# Recognizing an acidic helical surface with a nanobody

A surface that mixes carboxylates with exposed hydrocarbon poses a chemical problem: a binder must cover the nonpolar groups while compensating the charges for the water they lose. This largely helical site, on the replication factor C small subunit from Euryarchaeota, was such a surface. All structures and binding effects here were computed, and experiments might show otherwise.

Target sequence: MRKAINALQSSAAIEREIEKETIYDMAASVRPDEMRKILDSALGGSFDKARDQLSLLIEKGTFSEEIIKVIHRIIFDLDITNDKKVRLIDRLGETEFRITEGADERIQLDALLAYIALME

Starting nanobody: QVQLVESGGGLVQAGGSLRLSCAASGFISSIRLMAWYRQAPGKEREWVAAIGLLLGTTRYADSVKGRFTISRDNAKNTVYLQMNSLKPEDTAVYYCNVAIRVGRGKYEKYWGQGTQVTVSA

The two are predicted to dock like this:
Amino acid sequence: MRKAINALQSSAAIEREIEKETIYDMAASVRPDEMRKILDSALGGSFDKARDQLSLLIEKGTFSEEIIKVIHRIIFDLDITNDKKVRLIDRLGETEFRITEGADERIQLDALLAYIALME
Amino acid sequence: QVQLVESGGGLVQAGGSLRLSCAASGFISSIRLMAWYRQAPGKEREWVAAIGLLLGTTRYADSVKGRFTISRDNAKNTVYLQMNSLKPEDTAVYYCNVAIRVGRGKYEKYWGQGTQVTVSA
């Protein structure tokens, strides 16, 4: 009885840790075409539209890490100059850095969209 | 759960070089940022350099840009700080720091014990 209870308690602790990792892994994925629409809105100068579209992703449970990864992946395919691609990659890295230092996720992602909307 | 061990500090003359190492062990799979900070006597701890593990980008404080280089060895879970053209103003205890993701938009910071760097005039 006690060995079974201890095994169940140990299994419950392991399962809780696995469940936590599973929740993080199950964070909503971002489809490249969804992110492309957001980036196209920002590149067209419509920060407000891009921000509203991004808010929908975040409300669905998408992590900032996934948003950053998908943006990085699709930058290569954007119809913008290589100079703009380099500047965007650099700013994306700054966004990652600030968020991992404890800055507010929403503020930093909004700032990224504003940066994109103001690129020349 | 995460242990950080710094090494490589010491005494060096101005203009010299040192290479700091920080080995991370324990629960390291959720590390998202590895960074160096420093604290001179009587001053607040200040950020020096960081490397993001998601994109691999590096960032530097203006005071060290061009002189210091952060890098990492994924196989050994080790971050390095190559310090060149050292100045007496670089004298400080240097601390390794990692940010570990613990939830959505939530990170916890872990610190090493620090390693003394002393730059003589």
């Amino acid at each position: 009885m006690r060995k079974a209870i201890n095994a169940l308690q140990s299994s419950a602790a392991i399962e809780r840790e696995i469940e936590k990792e599973t929740i993080y892994d199950m964070a909503a994925s971002v489809r490249p075409d969804e992110m492309r629409k957001i980036l196209d809105s920002a590149l067209g100068g419509s920060f407000d539209k891009a921000r509203d579209q991004l808010s929908l992703l975040i409300e669905k449970g998408t992590f900032s890490e996934e948003i950053i990864k998908v943006i990085h992946r699709i930058i290569f395919d954007l119809d913008i100059t290589n100079d703009k691609k380099v500047r965007l990659i650099d700013r994306l890295g700054e966004t990652e850095f600030r968020i991992t230092e404890g800055a507010d996720e929403r503020i930093q992602l909004d700032a990224l969209l504003a940066y994109i909307a103001l690129m020349e | 759960q995460v242990q950080l061990v710094e090494s490589g500090g010491g005494l060096v003359q101005a203009g010299g070089s040192l290479r700091l190492s920080c080995a991370a062990s324990g629960f390291i799979s959720s590390i998202r940022l590895m960074a160096w900070y420093r604290q001179a006597p009587g001053k607040e701890r200040e950020w020096v350099a960081a490397i993001g593990l998601l994109l691999g980008t590096t960032r530097y404080a203006d005071s060290v840009k061009g002189r210091f280089t952060i890098s990492r060895d994924n196989a050994k879970n080790t971050v390095y700080l190559q310090m060149n053209s050292l100045k007496p103003e670089d004298t400080a205890v240097y601390y390794c720091n990692v940010a570990i993701r613990v939830g959505r938009g939530k990170y916890e910071k872990y610190w090493g014990q620090g390693t003394q760097v002393t730059v003589s005039a």

Numbering is sequential along each chain and follows no antibody scheme. Edited residues belong to the binder, and their contact partners to the target. Each step was compared with the baseline, the best design so far.

## 1. L55I

In CDR2, L55 lay against target I68, H72, L92 and E96, with a backbone hydrogen bond to E96. With L55I, predicted binding improved, and the variant became the baseline.

I55 kept only H72 and L92, while binder R59 gained packing against target D90. The shorter reach did not explain the gain, although a β-branched side chain may have suited the loop better.

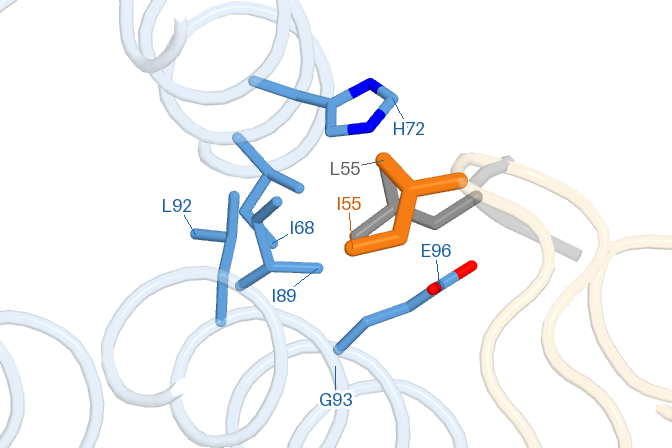
L55I beside target I68, H72, L92 and E96, with the old side chain gray, the new one orange and target residues blue. In every panel, a dashed line is a polar contact in that particular model; the description keeps to bonds found in a majority of the models.

## 2. V102I

V102 in CDR3 had no lasting partner. The prediction was that, if V102I were made, binding would be essentially untouched, so the baseline stood. I102 grazed target E17, probably too lightly to matter.

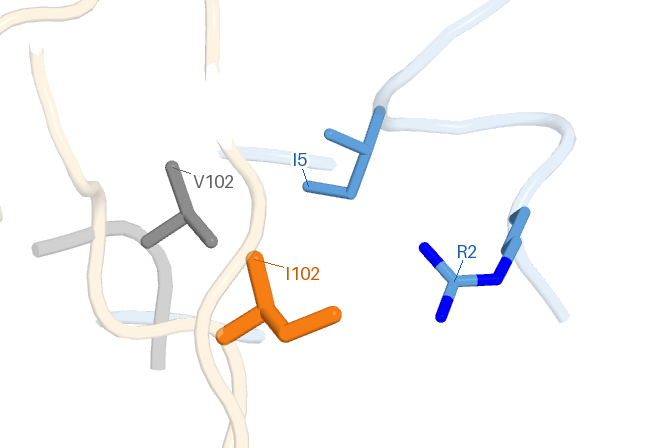
V102I with target R2 and I5.

## 3. L53N+I55L

In CDR2, L53 brushed target E96, and I55 rested on H72 and L92. Introduced together, the edits gave a severely compromised predicted affinity and were discarded.

N53 still brushed E96, and L55 regained I68, so the contacts left the loss unexplained. Besides the reversal of step 1, a polar residue at 53 may have unsettled the loop.

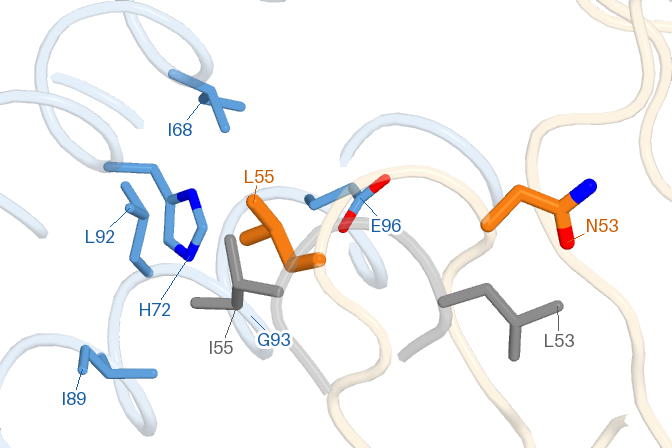
L53N+I55L near target I68, H72, L92 and E96.

## 4. T57P+R59N

T57 touched target G93, while its CDR2 neighbour R59 formed salt bridges with D90 and E94. For this pair, modelled binding suffered greatly, and the baseline stayed.

No reliable complex emerged. Asparagine lacks arginine's charge and reach, and proline restricts the backbone, so either could have been responsible.

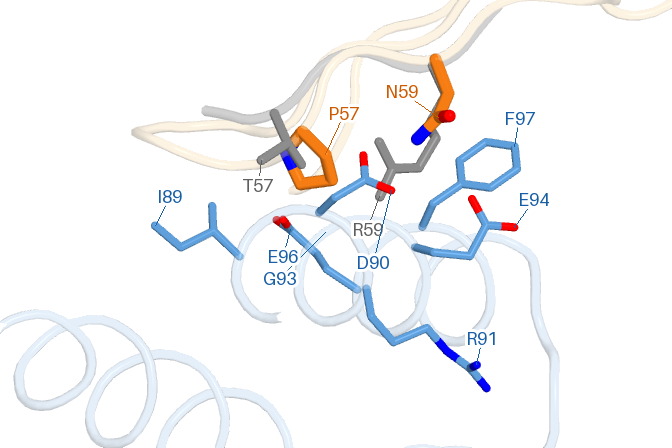
T57P+R59N, laid onto the earlier pose, near target D90, G93 and E94.

## 5. I55L+Y107F

I55 contacted target H72 and L92; Y107 in CDR3 covered I99 and T100 and hydrogen-bonded to E65. Had both edits been adopted, binding would have been compromised, according to the prediction.

F107 kept the packing without the hydrogen bond, and L55 added I68 and E96. The missing hydroxyl could not be singled out, since leucine at 55 was already disfavored.

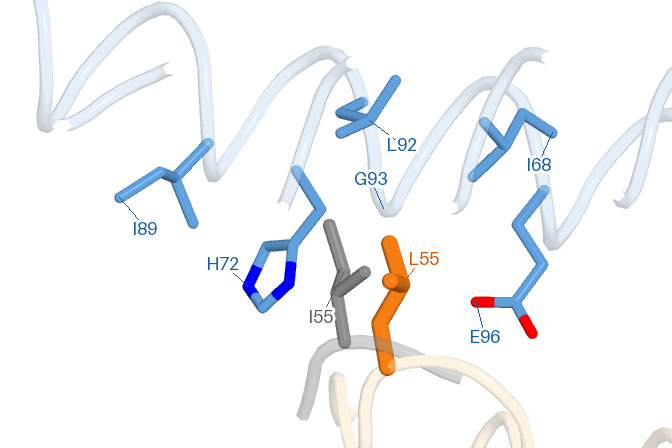
I55L among target I68, H72, L92 and E96.

## 6. Y107N

This edit removed the ring that lay on target I99 and T100, along with its hydroxyl's bond to E65. Introduced alone, Y107N lowered the computed affinity and was dropped.

N107 touched T100 and bonded to its backbone but reached neither I99 nor E65, and binder W47 lost target F97. A small amide apparently could not replace a broad aromatic face.

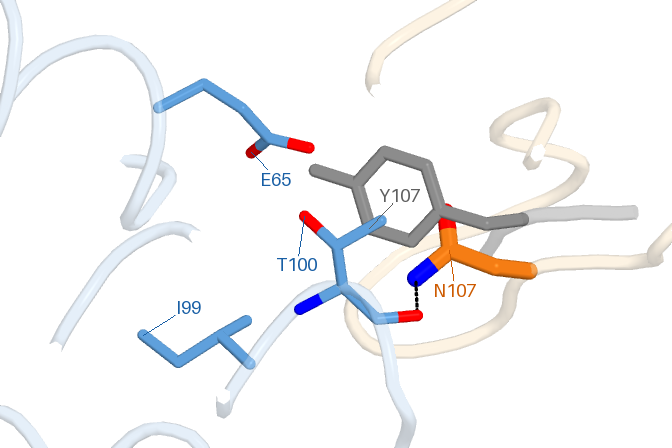
Y107N beside target E65, I99 and T100.

## 7. R59G+R101S

R59 paired with target D90 and E94, and R101 in CDR3 with E21, D25 and E65. With both replaced, predicted binding suffered heavily, leaving the baseline in place.

The variant could not be placed with confidence. Removing positive charge opposite two acidic clusters was the likely cause, though the two losses could not be separated.

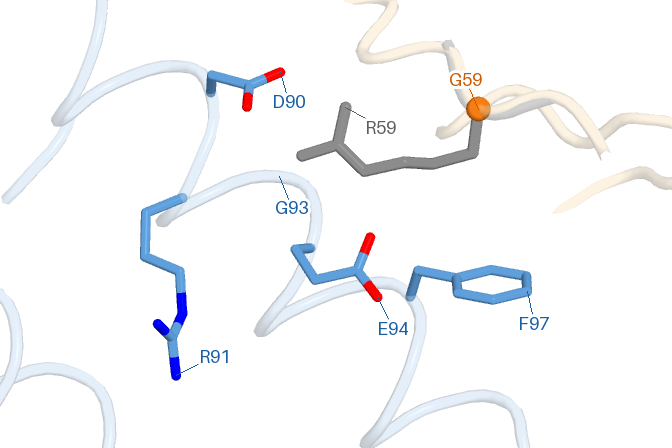
R59G, superimposed on the earlier pose, near target D90, E94 and F97.

## 8. R32A+G52N+L54I+R104N

R32 formed a salt bridge with target E65, and G52 skimmed E96. L54 nestled among E65, I68, K69 and E96, while R104 held the target loop at G61 and F63. If these edits were made, binding was expected to be greatly compromised, and none was kept.

The binding geometry was uncertain. Lost positive charge and crowding at position 52 were both plausible causes.

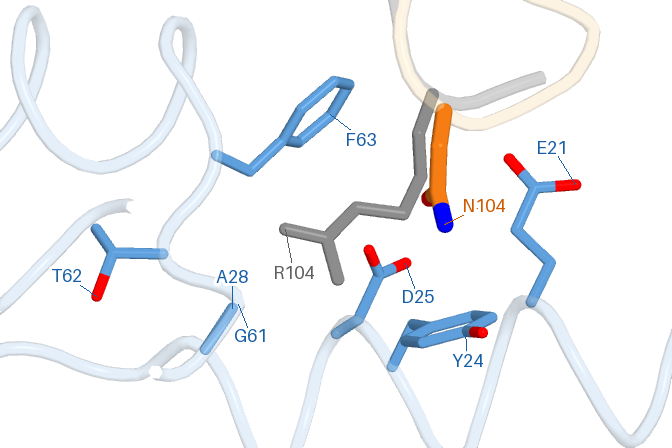
R104N, laid onto the earlier pose, near target G61, T62 and F63.

## 9. T57S+G103A

T57 sat against target G93, and G103 in CDR3 scarcely reached E21. Together, the edits gave an improved predicted affinity, and both entered the baseline.

S57 kept G93 and hydrogen-bonded to E96, while binder I55 gained a backbone bond to the same glutamate. A103 remained marginal. Better hydrogen bonding around E96 was the likelier explanation, although neither edit was tested alone.

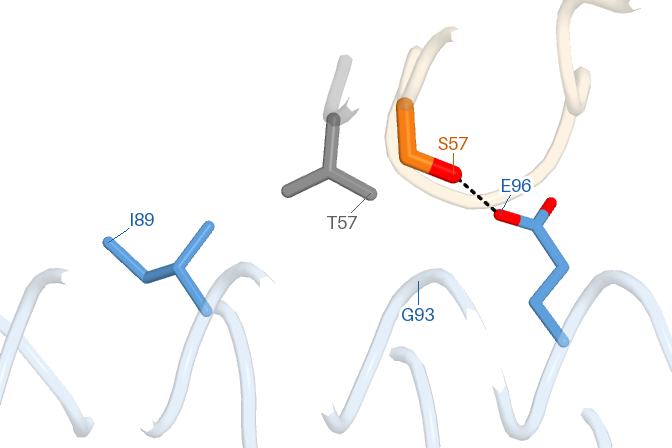
T57S beside target I89, G93 and E96.

## 10. I28E+L54F+R59Y+R101K

I28 in CDR1 had no regular partner, and L54 lay among target E65, I68, K69 and E96. R59 paired with D90 and E94, and R101 with D25 and E65. For this combination, computed binding suffered badly, and the baseline held.

No dependable arrangement was found. Tyrosine could not replace the salt bridges at 59, and phenylalanine may have been too bulky at 54.

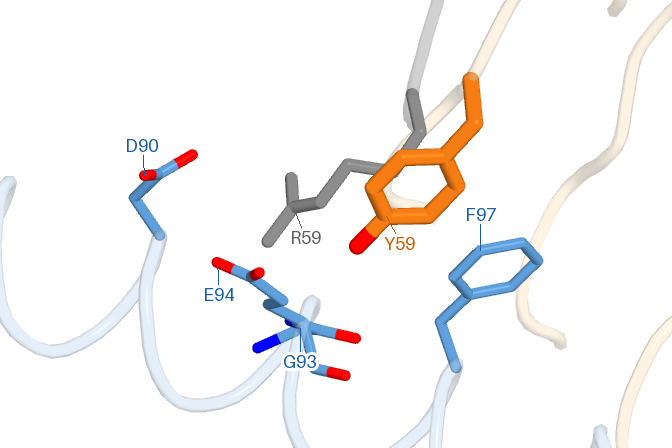
R59Y near target D90, G93, E94 and F97.

## 11. S30R+L33Q+I55L+K109H

In CDR1, S30 grazed target I18, and L33 covered F97 and E101. I55 met H72, L92 and E96, while K109 paired with E101. Were these edits made, modelled binding would be compromised, so they were set aside.

R30 engaged I18 and E21, and Q33 hydrogen-bonded to E101. However, H109 traded the salt bridge for a bond to the T100 backbone, and binder L53 and L55 lacked the earlier backbone bonds to E96. These losses may have outweighed the gains.

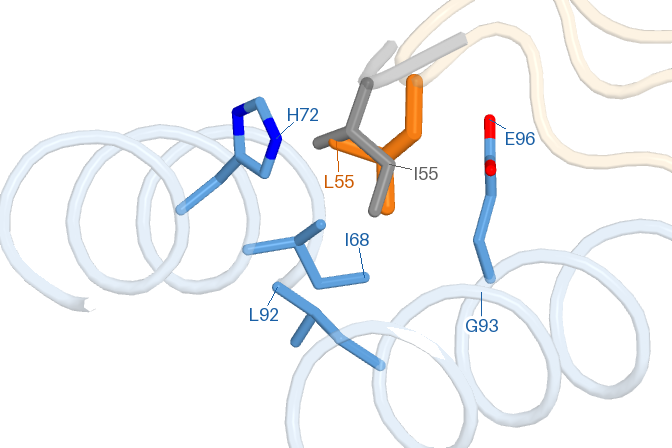
I55L with target I68, H72, L92 and E96.

## 12. S29Y+L53Y+S57Y+R59M

S29 made no persistent contact, L53 and S57 hydrogen-bonded to target E96, and R59 bridged D90 and E94. Introduced into the binder, the set gave a far poorer predicted affinity and was rejected.

The complex had no trustworthy structure. Methionine offered length without charge, and tyrosine at 57 may have crowded the helix at target G93.

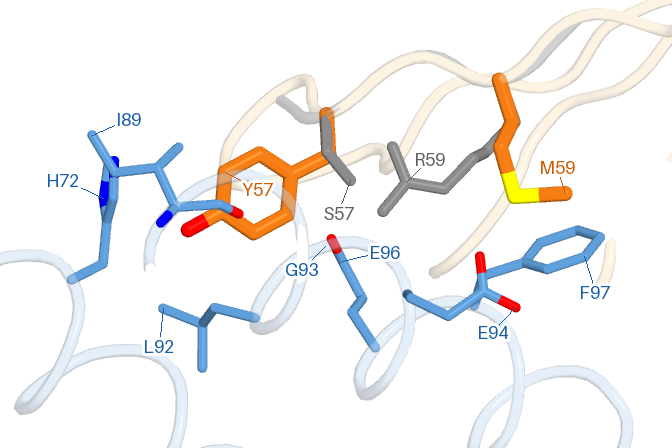
S57Y+R59M, overlaid on the earlier pose, near target G93, E94, E96 and F97.

## 13. I28T+G52I+A103G+E108Q

G52 lightly touched target E96, as A103 did E21; I28 and E108 had no steady partners. With these edits, predicted binding suffered severely, and the baseline was retained.

I52 pressed on E96 and F97, and binder L53 and I55 lost their backbone bonds to E96. Added bulk at 52 may have displaced CDR2, though the other edits could have contributed.

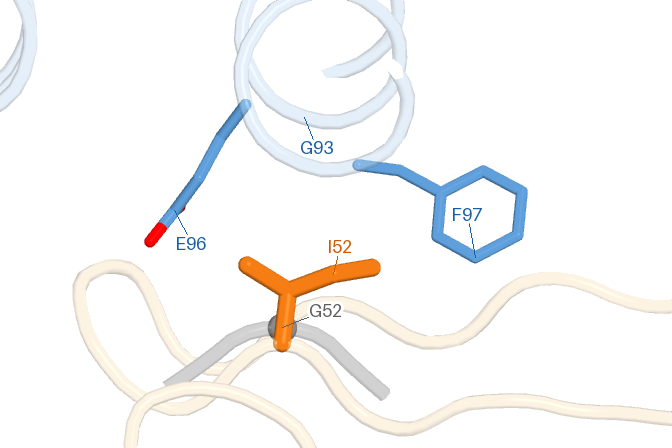
G52I beside target G93, E96 and F97.

## 14. R101H

R101 lay on target F63 and formed salt bridges with D25 and E65. If R101H were made, binding was predicted to be compromised, so arginine stayed.

H101 kept F63 and hydrogen-bonded to E65, but both salt bridges disappeared. Shorter and mostly neutral, histidine probably served this acidic cluster less well.

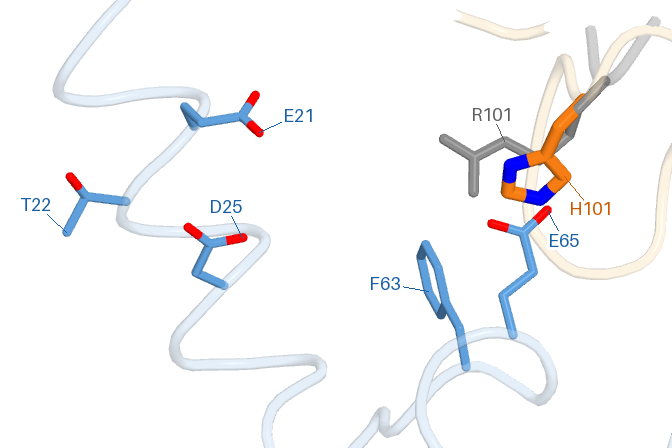
R101H near target E21, D25, F63 and E65.

## 15. F27Y+Y107M

F27 in CDR1 had no stable contact, while Y107 met target E65, I99 and T100. Introduced together, the edits reduced the modelled affinity and were not carried forward.

Y27 grazed I18, M107 retained only T100, and binder W47 and A50 lost target F97. As in step 6, losing the ring may have loosened packing nearby.

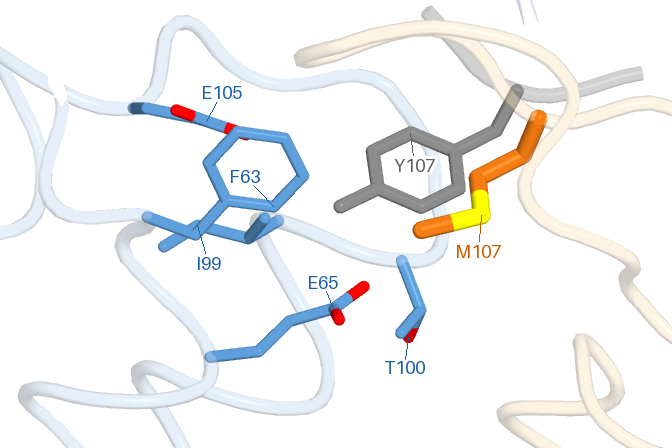
Y107M beside target E65, I99 and T100.

## 16. S30R+L33Q+I100L+V102I

S30 and V102 skimmed target I18 and E17 respectively, L33 covered F97 and E101, and I100 had no lasting partner. For this set, predicted binding improved, and all four edits joined the baseline.

R30 paired with D25 and hydrogen-bonded to T22 and the I18 backbone. Q33 bonded to E101 while still covering F97. L100 brushed I14, I102 settled on I14 and E17, and binder F27 gained I14 and I18. This broader interface probably outweighed the loss of binder Y107's bond to E65, though no single edit could be credited.

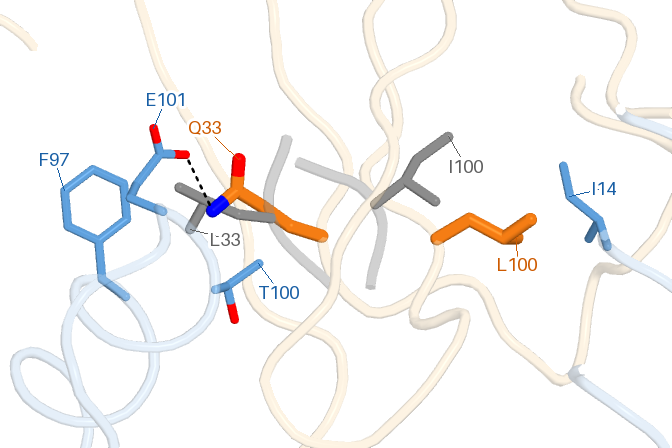
L33Q+I100L with target I14, F97, T100 and E101.

## 17. R32K+R59Q+R101E+R104Y

R32 paired with target E65, R59 with E94, and R101 with E21, D25 and E65; R104 held G61 and F63. Had these edits been kept, predicted binding would have been drastically compromised.

No convincing binding mode remained. The loss of positive charge probably mattered, especially with a carboxylate at 101 where arginine had faced several acids.

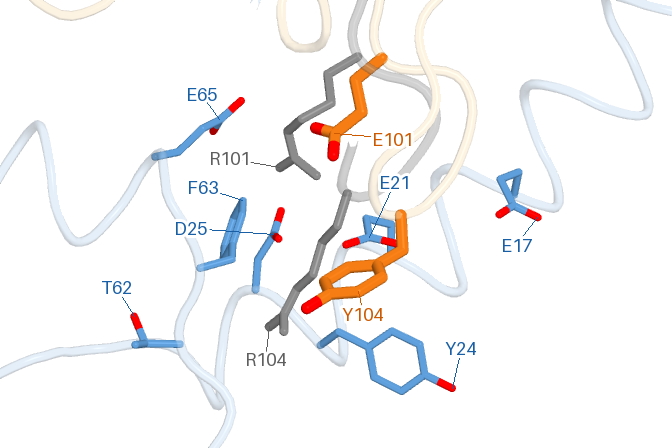
R101E+R104Y, laid onto the earlier pose, near target E21, D25, F63 and E65.

## The resulting design and the site's preferences

The best design came from step 16 and carried S30R+L33Q+L55I+T57S+I100L+V102I+G103A. Its modelled interface was confident, and its predicted binding was far better than that of the start.

Final sequence: QVQLVESGGGLVQAGGSLRLSCAASGFISRIRQMAWYRQAPGKEREWVAAIGLLIGSTRYADSVKGRFTISRDNAKNTVYLQMNSLKPEDTAVYYCNVALRIARGKYEKYWGQGTQVTVSA

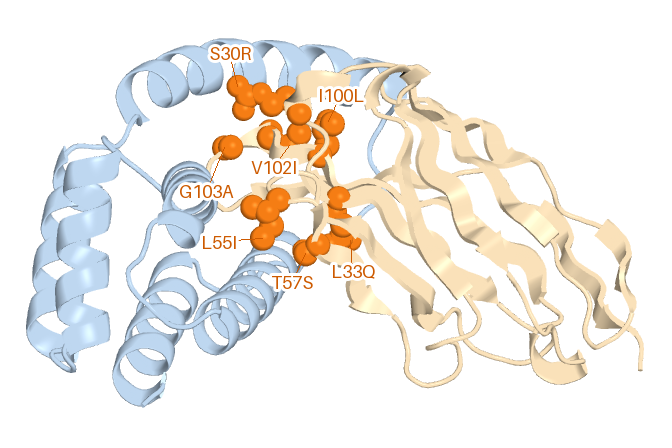
The final complex, with the target pale blue, the binder pale orange and side chains that differ from the start as orange spheres.

The predictions favored long, positive side chains opposite the target's acids. The cleanest evidence was for binder R101, facing E21, D25 and E65. Every variant lacking R59 fared far worse, although each carried other edits. Binder R30, R32 and K109 supplied further salt bridges.

In CDR2, the predictions favored a close fit around target E96: glycine at 52, leucines with backbone hydrogen bonds at 53 and 54, isoleucine at 55 and serine at 57. Of these, only position 55 was tested alone. Elsewhere, they favored tyrosine at 107 over target I99 and T100 and, as part of a group of edits, glutamine at 33 beside target E101 and nonpolar cover for target I14 and I18.

They disfavored removing or reversing positive charges, adding bulk to CDR2 and giving up the ring at 107. Extra contacts alone were a poor guide: leucine at 55 touched more of the target than isoleucine, yet was predicted to bind less well.